The site on ribose 5-phosphate isomerase B posed a problem of mixed chemistry: a binder had to cover a hydrophobic patch spread across helices while accommodating both acidic and basic side chains around its rim. Nothing here was measured in the laboratory; all structures and effects on binding were predicted by computation.

Target sequence: MQTQFKLAIGCDLAAYDFKNRIYAELHSRGYTVTDVGCNSAQEGDYPVYARKVAELVQSGKVDKGILICGTGQGMAIAANKCKGIRCALCYDIFPALMSREHNNSNILATGAWMVSFEKAMDIIEAWLFGKYSPGRHDIRLDQLKEIEETRNA

Starting minibinder, 94 residues: MAKIKEIVKQMTDRNSIRAFVMVTRELSEMGADDEDTEKAIRLVRDADLPEDLQDALARVARAWRAAQGDEDDKMRDIRKAYDNLYKVKRRNNR

The binder faced the target mainly with helices 2 and 5. Each mutant was made from, and compared with, the current lead, which was initially this starting design.

## Mutant 1: E71D, R79F, K89S

Together, E71D, R79F and K89S decreased predicted affinity sharply. In the starting binder, Glu71 and Lys89 formed salt bridges with target Arg136 and Asp122, respectively, and Arg79 lay against target Phe94. The mutant could not be placed reliably on the target, so the loss could not be traced to any one contact.

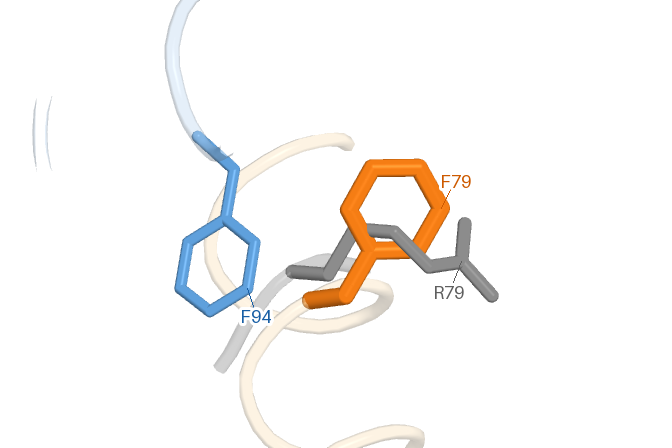
R79F beside target Phe94, with the old side chain gray, the new one orange and the target's residues blue. In every panel, a dashed line is a polar contact in that particular model; the text goes by what most predictions agree on, which may be fewer bonds.

## Mutant 2: I78Y

I78Y, in helix 5, produced a large increase in predicted affinity. Both isoleucine and tyrosine touched target Phe94, but binder Tyr82 now reached that ring too, while binder Trp64 lost contact with target Met98. A more aromatic surround probably suited Phe94. This mutant became the current lead.

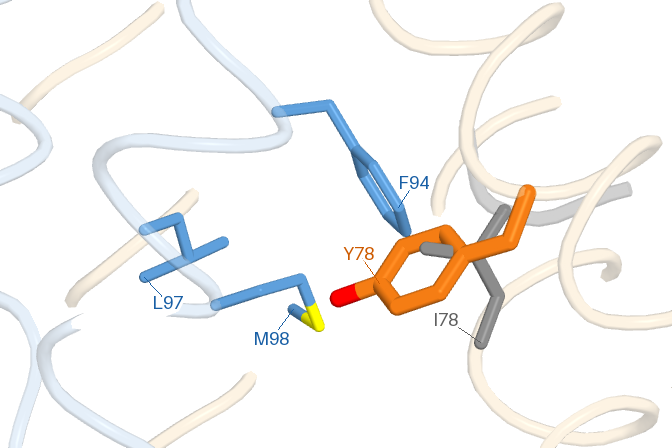
I78Y with target Phe94, Leu97 and Met98.

## Mutant 3: I17R, R25T, Y86G

With I17R, R25T and Y86G, predicted affinity fell steeply. In the current lead, Ile17 rested on target Ile93 and Asp122, Arg25 hydrogen-bonded to the backbone of target Phe129, and Tyr86 covered target Ile93 and Lys119. No dependable complex emerged for the mutant. Adding charge beside the hydrophobic patch and shrinking the other side chains could all have contributed.

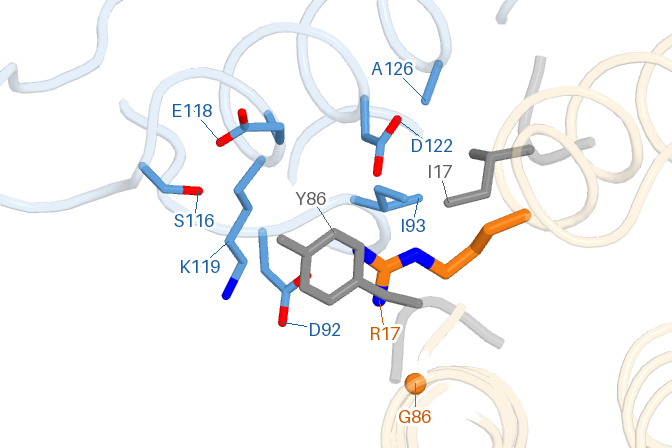
I17R and Y86G near target Ile93, Lys119, Asp122 and Ala126.

## Mutant 4: R18K, Y86F, K89Q

The combination of R18K, Y86F and K89Q lowered predicted affinity. Binder Lys18 kept the salt bridge to target Glu125 and added a hydrogen bond to target Gln2, while Phe86 packed as tyrosine had. However, Gln89 offered target Asp122 a hydrogen bond in place of a salt bridge, and binder Arg14 parted from target Glu25. Weaker charge pairing was a plausible cause.

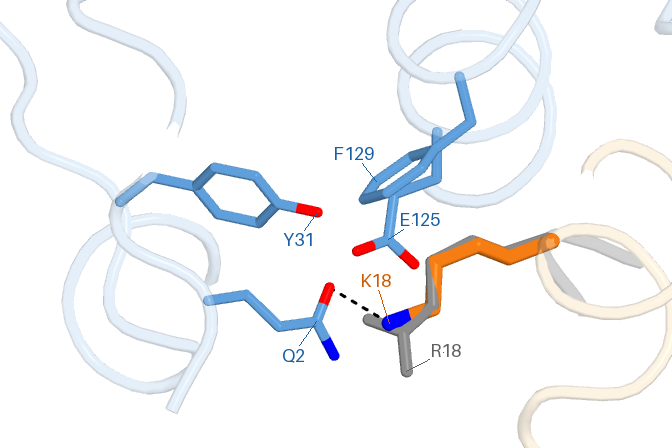
R18K among target Gln2, Tyr31, Glu125 and Phe129.

## Mutant 5: R14K, Y86E, K89R

R14K, Y86E and K89R led to a decrease in predicted affinity. Binder Lys14 and Arg89 preserved the salt bridges to target Glu25 and Asp122, although Arg89 lost lysine's packing against the latter. Binder Glu86 gained a salt bridge with target Lys119 but approached the like-charged target Asp92. That repulsion, or the missing ring, may have outweighed the new pairing.

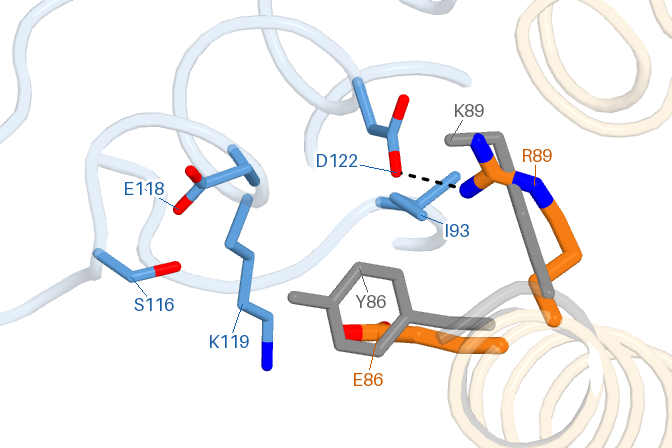
Y86E and K89R facing target Ile93, Lys119 and Asp122.

## Mutant 6: R14M

The loop substitution R14M greatly reduced predicted affinity. Binder Arg14 had paired with target Glu25, despite lying near target Arg29, whereas methionine only grazed target Met1. New contacts elsewhere, including hydrogen bonds from binder Asn15 to target Asp122 and binder Arg18 to target Tyr31, did not compensate. The salt bridge seemed to be worth more than relief from the neighboring positive charge.

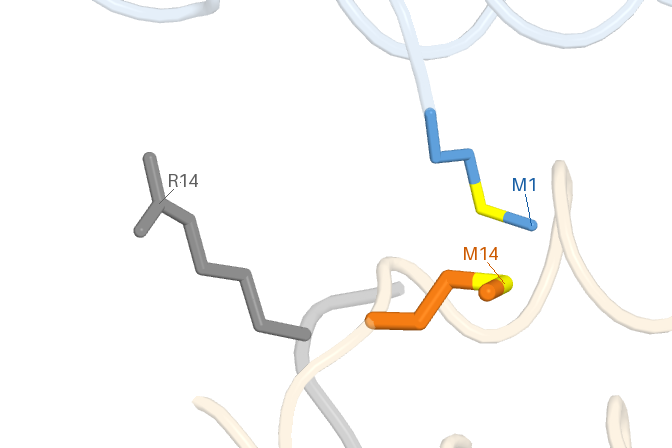
R14M and target Met1, with the old binder laid onto the new pose.

## Mutant 7: I17R

I17R alone caused a large drop in predicted affinity. The helix 2 isoleucine had fitted against target Ile93 and Asp122; with arginine, the binding arrangement was uncertain. Even with an acid nearby, a long, charged side chain probably fitted this spot poorly. This substitution could have sufficed to explain mutant 3.

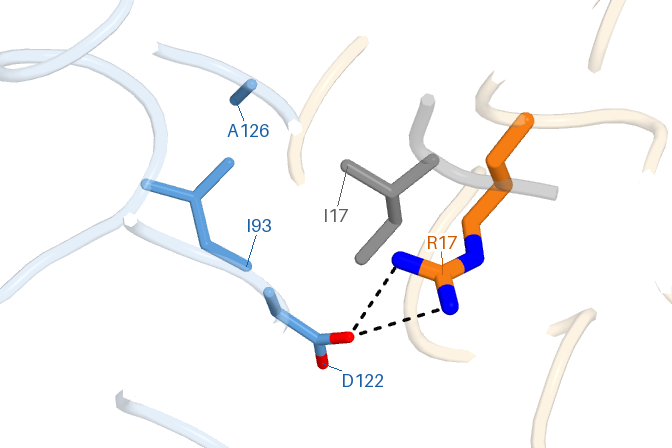
I17R beside target Ile93, Asp122 and Ala126.

## Mutant 8: R18D

After R18D, also in helix 2, predicted affinity was far lower. Binder Arg18 had lain along target Phe129 and formed a salt bridge with target Glu125. The mutant had no trustworthy pose to inspect, but aspartate presumably offered less packing surface and set one acid against another.

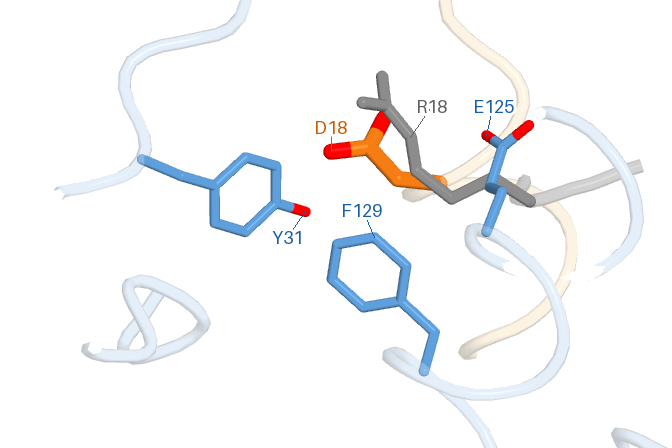
R18D with target Tyr31, Glu125 and Phe129.

## Mutant 9: R14K, Y78L, Y86Q

Introducing R14K, Y78L and Y86Q decreased predicted affinity. Binder Lys14 now scarcely reached target Glu25, Leu78 still met target Phe94, and Gln86 kept target Ile93 but lost Lys119. The missing salt bridge and the removal of aromatic rings were both credible explanations, and this mutant did not separate them.

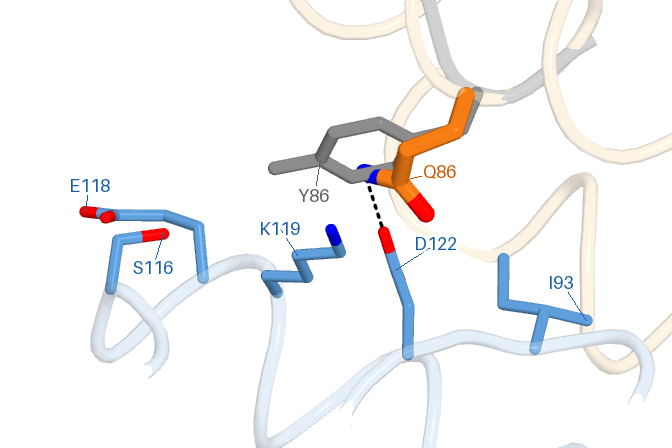
Y86Q near target Ile93, Lys119 and Asp122.

## Mutant 10: R79M

R79M left predicted affinity essentially unchanged and was not carried forward. Methionine leaned on target Phe94 from helix 5, as arginine had. The contact therefore appeared to use the nonpolar part of the side chain, with little need for charge.

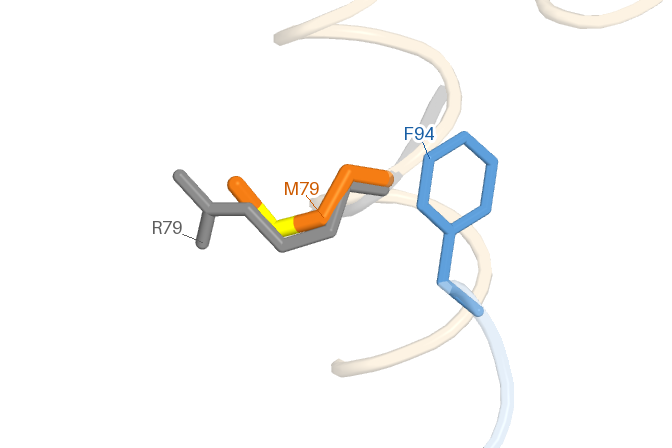
R79M beside target Phe94.

## Mutant 11: R25P

With R25P came a steep decrease in predicted affinity. Proline still touched target Lys131 but lost arginine's hydrogen bond to the backbone of target Phe129. The binder shifted: its Glu26 gained a salt bridge to Lys131, while its Arg14 left target Glu25 and its Ile17 left target Ile93. Proline lacks a backbone amide hydrogen and may have distorted helix 2.

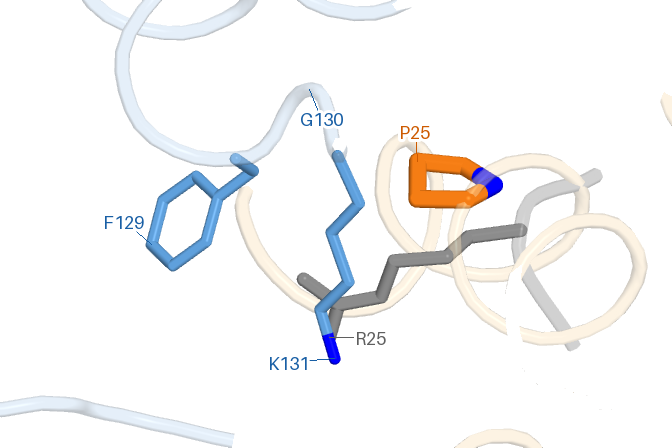
R25P next to target Phe129, Gly130 and Lys131.

## Mutant 12: R14W, R79W, K89N

R14W, R79W and K89N cut predicted affinity by a wide margin. The binder adopted a different pose, in which Trp14 and Asn89 had no stable partners to replace the former salt bridges. Binder Trp79 lay on target Ile93, Leu97, Glu125, Ala126 and Phe129 instead of Phe94. Added bulk and lost charge pairs may together have driven the rearrangement.

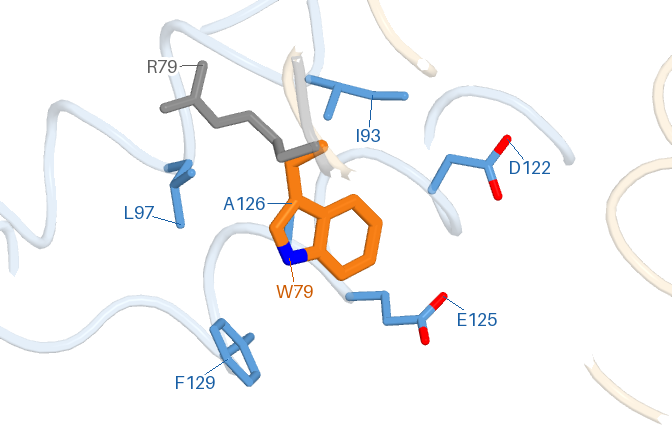
R79W with target Ile93, Leu97, Ala126 and Phe129, the old binder laid onto the new pose.

## Mutant 13: R25V, D70E, R79A

R25V, D70E and R79A together increased predicted affinity. In a binder loop, Glu70 kept aspartate's salt bridge to target Arg136 and added a hydrogen bond to target His102, plausibly through its longer reach. Binder Val25 stayed against target Lys131 without the hydrogen bond to Phe129, and Ala79 still touched target Phe94. No single substitution could be credited, and all three passed into the current lead.

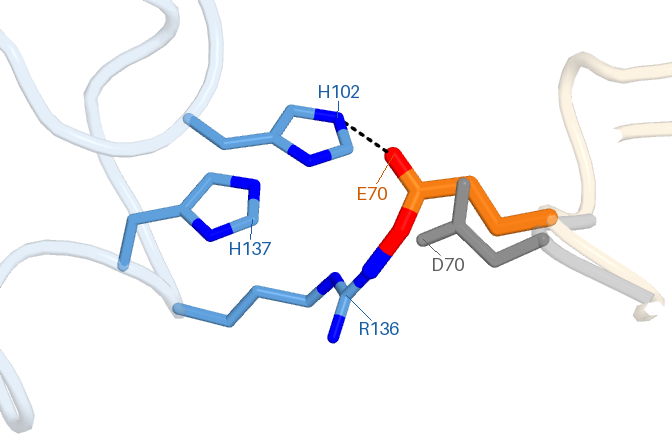
D70E with target His102, Arg136 and His137.

## Mutant 14: V25R, Y78W, A79S

When V25R, Y78W and A79S were combined, predicted affinity declined. Binder Arg25 regained its hydrogen bond to target Phe129, Ser79 remained on target Phe94, and Trp78 reached target Met98 as well as Phe94. Binder Tyr82, however, lost Phe94. The larger indole or the polar serine may have disturbed packing around that ring.

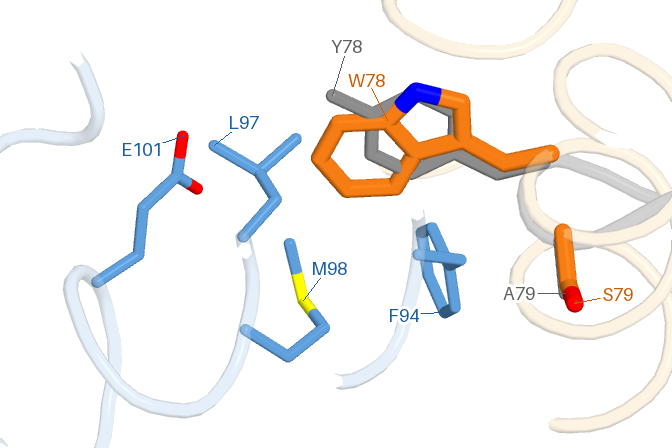
Y78W and A79S facing target Phe94, Leu97, Met98 and Glu101.

## Mutant 15: D13P

D13P made no appreciable difference to predicted affinity and was not retained. Neither residue at this binder position contacted the target consistently, and a loop probably accommodated proline more easily than helix 2 had.

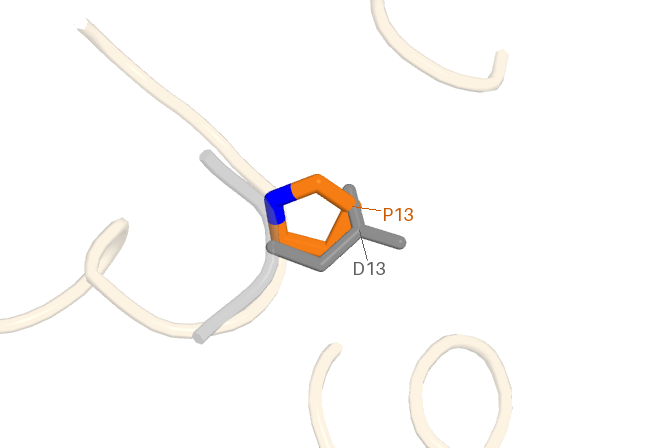
D13P, with no target residue close enough to be drawn.

## What the predictions favored

The best design was mutant 13, carrying R25V, D70E, I78Y and R79A. Its predicted affinity was far above that of the start, and its interface was modelled with confidence.

Final sequence: MAKIKEIVKQMTDRNSIRAFVMVTVELSEMGADDEDTEKAIRLVRDADLPEDLQDALARVARAWRAAQGEEDDKMRDYAKAYDNLYKVKRRNNR

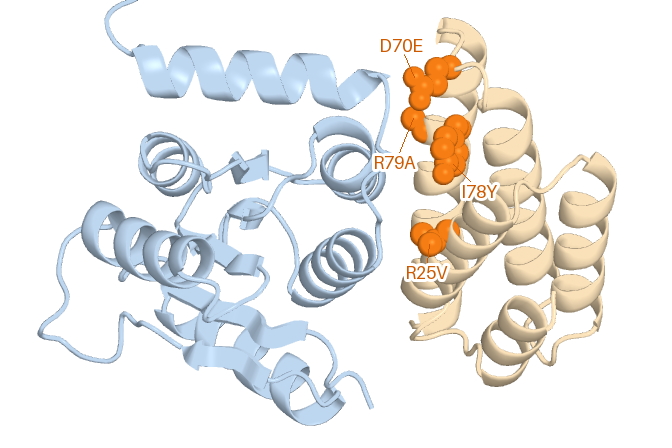
The final complex, with the target pale blue, the binder pale orange and side chains that differ from the start as orange spheres.

The predictions favored an aromatic face on binder helix 5, with Tyr78 and Tyr82 around target Phe94 and Tyr86 over target Ile93 and Lys119. Tyrosine at 78 had the clearest support; leucine and tryptophan there appeared only alongside other substitutions. On helix 2, nonpolar Ile17 met target Ile93, while Val21 and Met22, never varied, covered target Phe129. Position 79 tolerated methionine or alanine, and position 25 tolerated valine.

At the rim, the predictions favored complementary charges: binder Arg14, Arg18 and Lys89 opposite target Glu25, Glu125 and Asp122, and binder Glu29 and Glu70 opposite target Lys131 and Arg136. They argued against arginine at 17, an acid at 18, proline at 25 and loss of the salt bridge at 14. On the weaker evidence of combined substitutions, they also discouraged bulky aromatics at 79, removal of the ring at 86 and a neutral side chain at 89.